The target was the probable Fe(2+)-trafficking protein of Salmonella paratyphi B.

Target sequence (residues unprefixed below): MSRTIFCTYLQRDAEGQDFQLYPGELGKRIYNEISKDAWAQWQHKQTMLINEKKLNMMNAEHRKLLEQEMVSFLFEGKDVHIEGYTPEDKK

Starting antibody Fv (heavy chain H: and light chain L:, each numbered sequentially): VH: QVQLQQSGPRLVRPSQTLSLTCAISGDSVTSFRSRWSWIRQSPSRGLEWLGRTFILGKVENDYAVSVKSRITVNPDTSRNQFTLQLNSVTPEDTALYYCARSDRESKSLAFDYWGQGTLVTVSS VL: QSALTQPASVSGSPGQSITISCTGTSSDSDYMSYVSWYQQHPDKAPKVLLYDLSKRPSGVSSRFSGSKSGNTASLTISGLQAEDQADYHCSSRSSTELLVFGGGTKLTVL

All structures and effects were computed predictions, and none was confirmed by experiment.

In step 1, the H:F32G + H:L56R + H:K58I + H:R104I variant was predicted to bind more tightly than the starting design and became the current lead. In CDR-H1, H:G32 gave up the phenylalanine's packing on Y9, F73 and G77 to D79. In CDR-H2, H:R56 covered much of that patch, hydrogen bonding to the F73 backbone and pairing with D79, perhaps using the vacated space, while H:I58 lost a salt bridge to D37. In CDR-H3, H:I104 exchanged contacts with F75 to G77 for packing on T8 and Q11. No substitution could be credited individually.

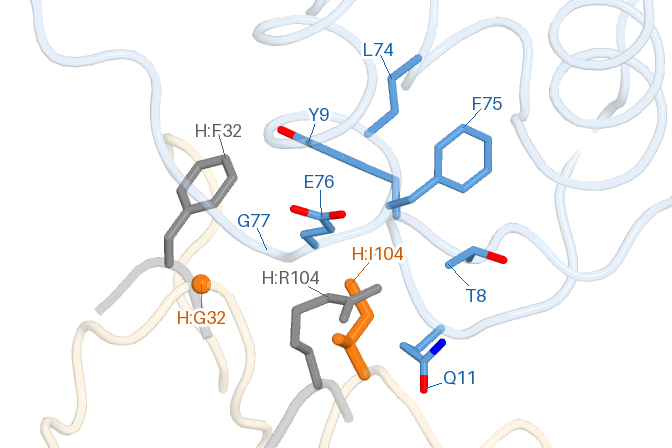
H:R104I and H:F32G near Y9, Q11 and L74 to G77, with old side chains gray, new ones orange and target residues blue. Throughout, dashed lines are the polar contacts of just the one model drawn; the text counts only contacts that most of the models share.

After H:R35W + H:R56H + H:I104L in step 2, the modelled binder held the target far more loosely than the current lead. The replaced arginines had bonded to the Y9 backbone (H:R35) and to F73 and D79 (H:R56). Their loss may have mattered, but no reliable complex emerged to confirm it.

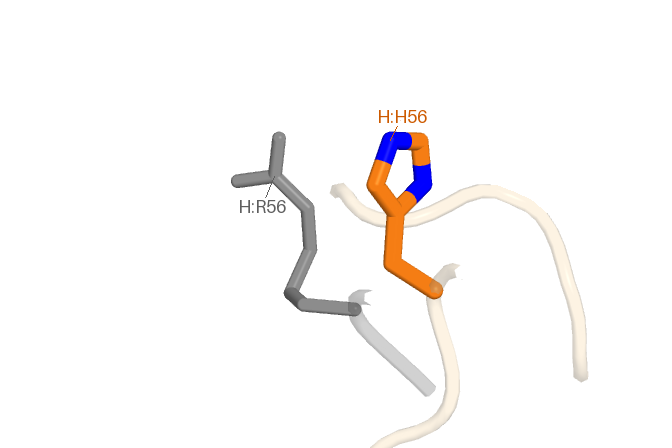
H:R56H, with the old binder overlaid on the new pose and no target residue near enough to draw.

With H:F54L + H:R56N + H:I104R + L:P57A included in step 3, the binder was expected to fall far short of the current lead. The changes removed an aromatic ring from beside L10 and the charge facing D79, whereas L:P57 had made no lasting contact. The new placement was too uncertain to interpret.

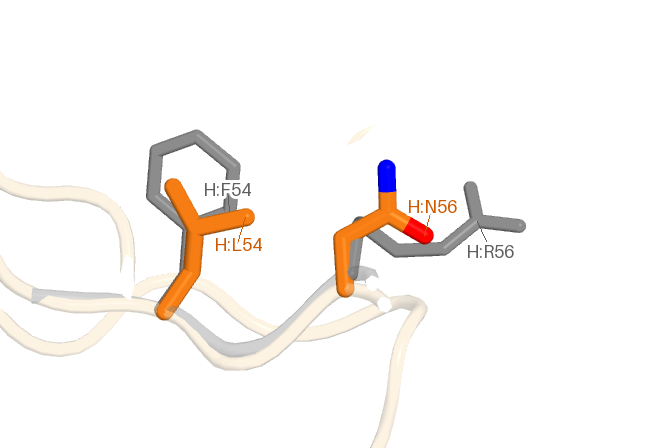
H:R56N and H:F54L, with the old binder overlaid on the new pose and no target residue within drawing range.

In step 4, H:R35S + H:R56Y + H:D103Y greatly reduced predicted binding. The same arginines were removed as in step 2, along with an aspartate that had only grazed Q11. Any new contacts remained unresolved.

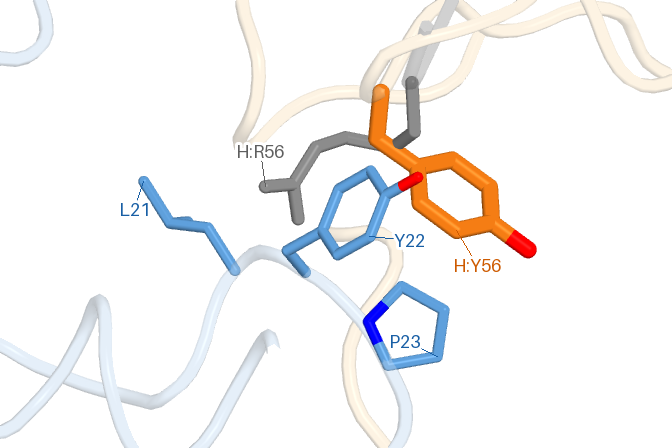
H:R56Y near L21, Y22 and P23, with the old binder overlaid on the new pose.

The step 5 variant, H:R33K + H:R56S + H:D103Q, was predicted to bind far less tightly than the current lead. H:R33 had bonded to the E76 backbone, and serine could not reproduce the H:R56 salt bridge. Without a dependable structure, the cause stayed open.

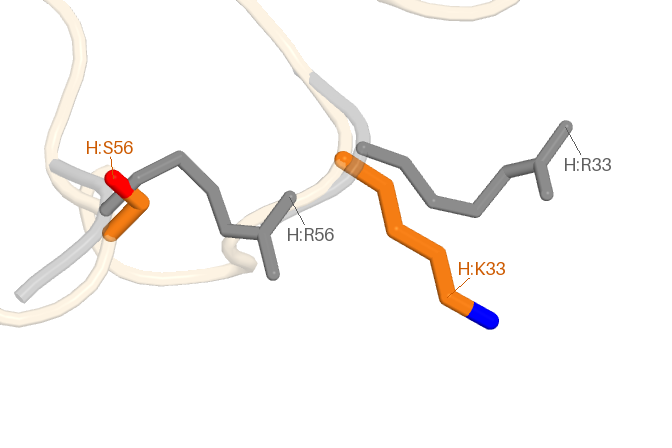
H:R56S and H:R33K, with the old binder overlaid on the new pose and no target residue close enough to show.

After H:R35V + H:R56Y + L:R93F in step 6, the computed hold was far looser than the current lead's. Neutral side chains replaced arginines that had engaged the Y9 backbone, D79 and D13, respectively. Poorer charge complementarity was plausible, although the binder could not be placed with confidence.

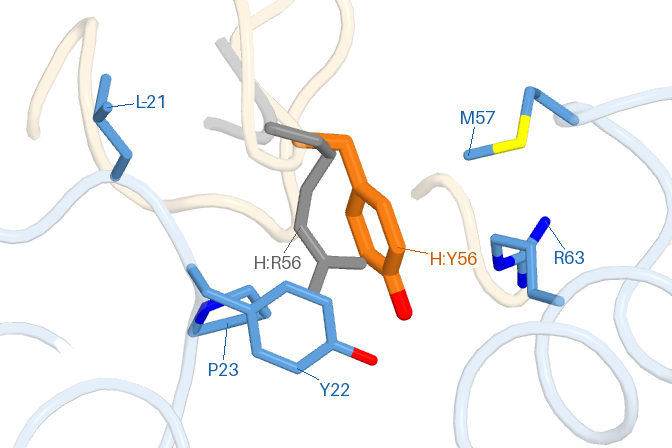
H:R56Y near L21 to P23, M57 and R63, with the old binder overlaid on the new pose.

With H:E60Y + H:S102T + H:E105K in step 7, the binder was expected to outbind the current lead, and it took over that role. In CDR-H2, H:Y60 traded a salt bridge with R12 for packing against L10, a suitable nonpolar partner for its ring. H:T102 and H:K105 only brushed the target, but H:R35 and the H:D103 backbone gained hydrogen bonds to Q11. Either the packing or these bonds could have contributed.

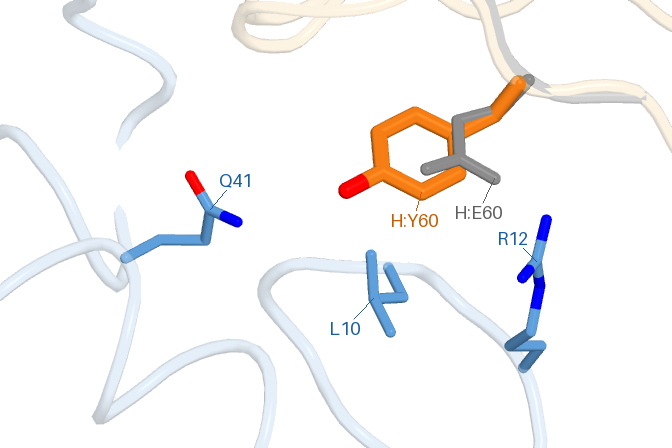
H:E60Y beside L10, R12 and Q41.

In step 8, H:G32I + H:R56L + H:T102S + H:I104R sharply reduced predicted binding. H:L56 lay against Y9 and L10 without the D79 salt bridge, H:I32 met D79, and H:R104 took over the bond to the F73 backbone. The binder shifted, losing the H:R35 bond to Q11 and the H:R52 and H:F54 contacts with L10, which probably outweighed the gains.

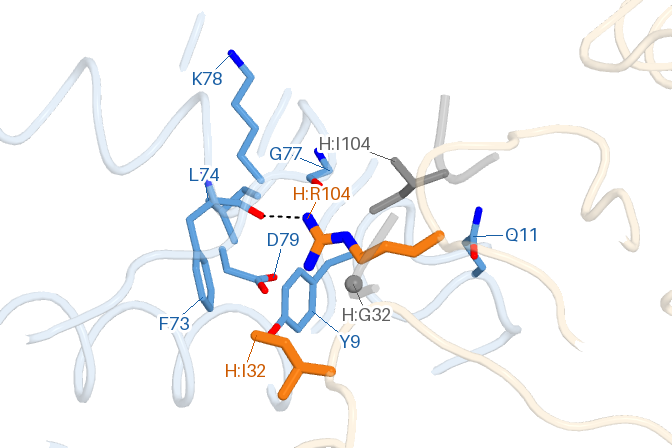
H:I104R and H:G32I near Y9, Q11, F73, G77 and D79.

The step 9 variant, H:G32R + H:R56L + H:I104R, was modelled as binding far less tightly than the current lead. H:R32 bonded to Y9 and H:R104 paired with E76, while H:L56 retained only Y9 packing and H:L109 left F6. These mixed changes did not clearly explain so large a drop.

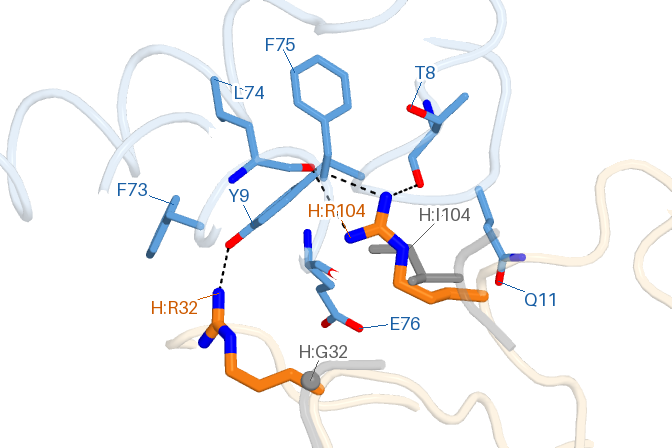
H:I104R and H:G32R near T8, Y9, Q11, L74 and E76.

After H:I55H + H:R56W + L:Y31N in step 10, the predicted grip was far weaker than the current lead's. H:W56 packed broadly across Y9, A38, Q41 and F73, while the other substituted positions stayed peripheral. The added bulk apparently did not offset losing the D79 salt bridge, the H:R35 bond to Q11 and H:L109 packing on F6.

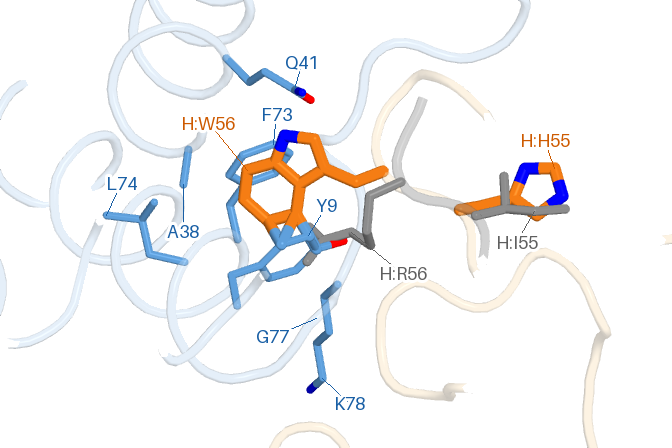
H:R56W and H:I55H near Y9, A38, Q41 and F73.

With H:Y60Q + H:T102S + H:D103S + L:Y31L in step 11, the binder was expected to underperform the current lead by a wide margin. H:Q60 replaced ring packing on L10 with a hydrogen bond to R12, while H:S103 preserved the backbone bond to Q11. H:L109 also left F6 and H:R56 lost its salt bridge, so both packing and charge pairing may have suffered.

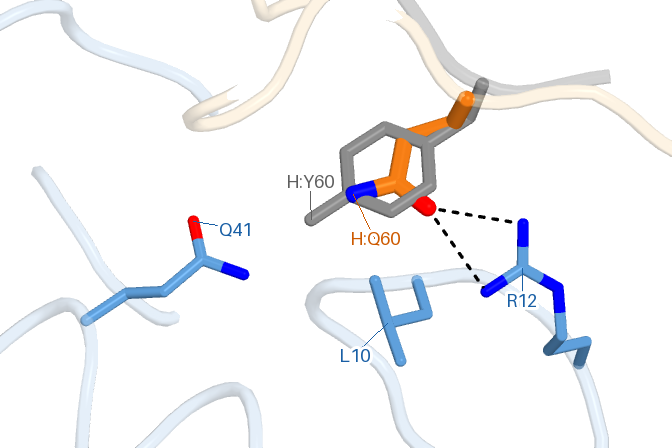
H:Y60Q beside L10, R12 and Q41.

In step 12, H:R33D + H:N61Q + H:K105S + L:Y31N greatly lowered computed binding. The original residues had touched the target only lightly, yet the H:R56 salt bridge disappeared, as did packing by H:I104 and H:L109. H:D33 rested on G77, and a more negative surface may have suited the nearby acidic E76 and D79 poorly.

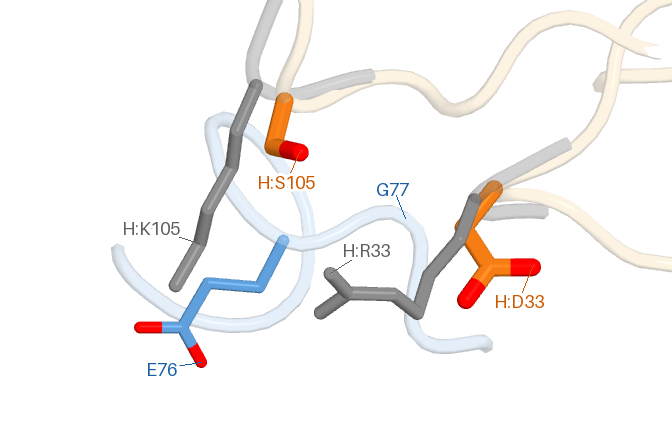
H:R33D and H:K105S near E76 and G77.

The step 13 variant, H:R33L + H:R56V + L:R93I, was predicted to bind far less tightly than the current lead. Aliphatic side chains replaced arginines that had lain near E76, paired with D79 and packed on F6, respectively. The resulting geometry was too doubtful to explain the loss.

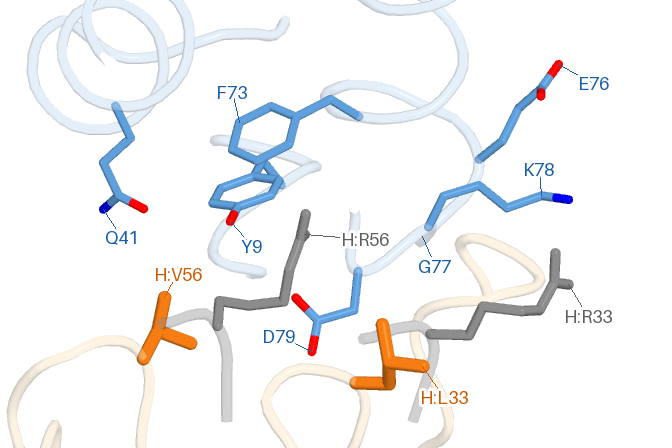
H:R56V and H:R33L near Y9, F73 and E76 to D79.

After H:R56L + H:G57S + L:S94H in step 14, the modelled binder held on slightly more tightly than the current lead and replaced it. H:L56 gave up D79 but packed against Y9 and V80 and bonded through its backbone to H81. H:S57 bonded to Q41 and packed on Y85, where glycine had made no stable contact, and H:I58 reached P87. L:H94 stayed out of contact. Since H:R56L had also appeared in steps 8 and 9, its effect probably depended on context, perhaps on H:S57.

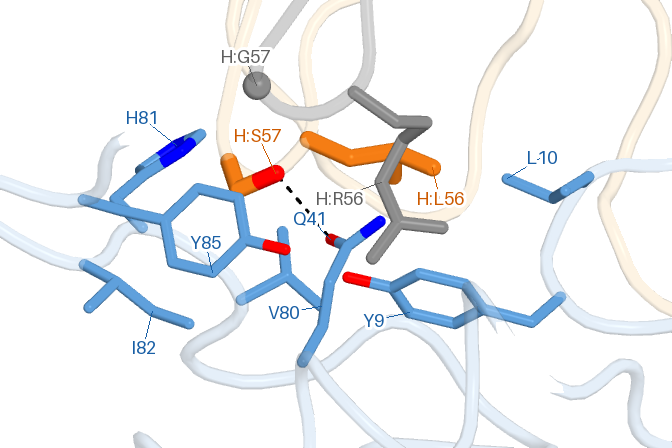
H:R56L and H:G57S near Y9, Q41, V80, H81 and Y85.

The best design combined steps 1, 7 and 14 and was predicted to bind far better than the start, with a confidently modelled interface.

Final sequence: VH: QVQLQQSGPRLVRPSQTLSLTCAISGDSVTSGRSRWSWIRQSPSRGLEWLGRTFILSIVYNDYAVSVKSRITVNPDTSRNQFTLQLNSVTPEDTALYYCARTDIKSKSLAFDYWGQGTLVTVSS VL: QSALTQPASVSGSPGQSITISCTGTSSDSDYMSYVSWYQQHPDKAPKVLLYDLSKRPSGVSSRFSGSKSGNTASLTISGLQAEDQADYHCSSRHSTELLVFGGGTKLTVL

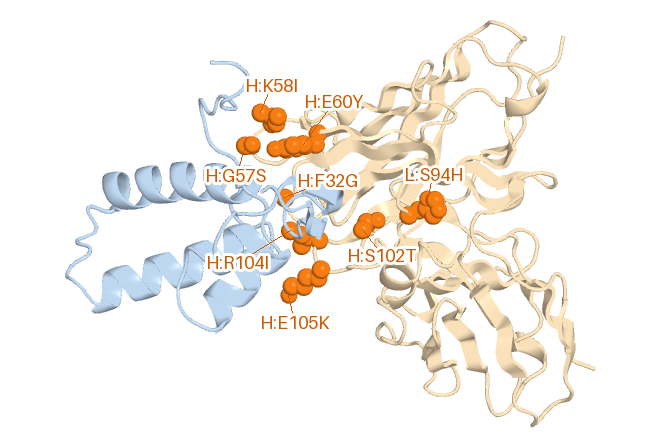
The final complex, with the target pale blue, the binder pale orange and side chains differing from the start as orange spheres.

Overall, the predictions favored a binder anchored on target residues Y9 to R12. Arginines at H:35 and H:52 supplied hydrogen bonds there, the CDR-H3 backbone held Q11, and acidic H:D62 paired with R12. Around these, the favored design set aromatic H:F54 and H:Y60 against L10, H:L109 and L:R93 against F6, and L:L98 against R12. Position H:56 suited either arginine reaching D79 or, alongside H:S57, leucine within a contact area extending from V80 to P87. Glycine at H:32 and isoleucine at H:104 featured in every improved design, although no substitution was tested alone. The predictions disfavored combinations that replaced H:R33, H:R35 or L:R93, restored bulk at H:32 together with arginine at H:104, or drew H:L109 away from F6, even when new contacts formed elsewhere.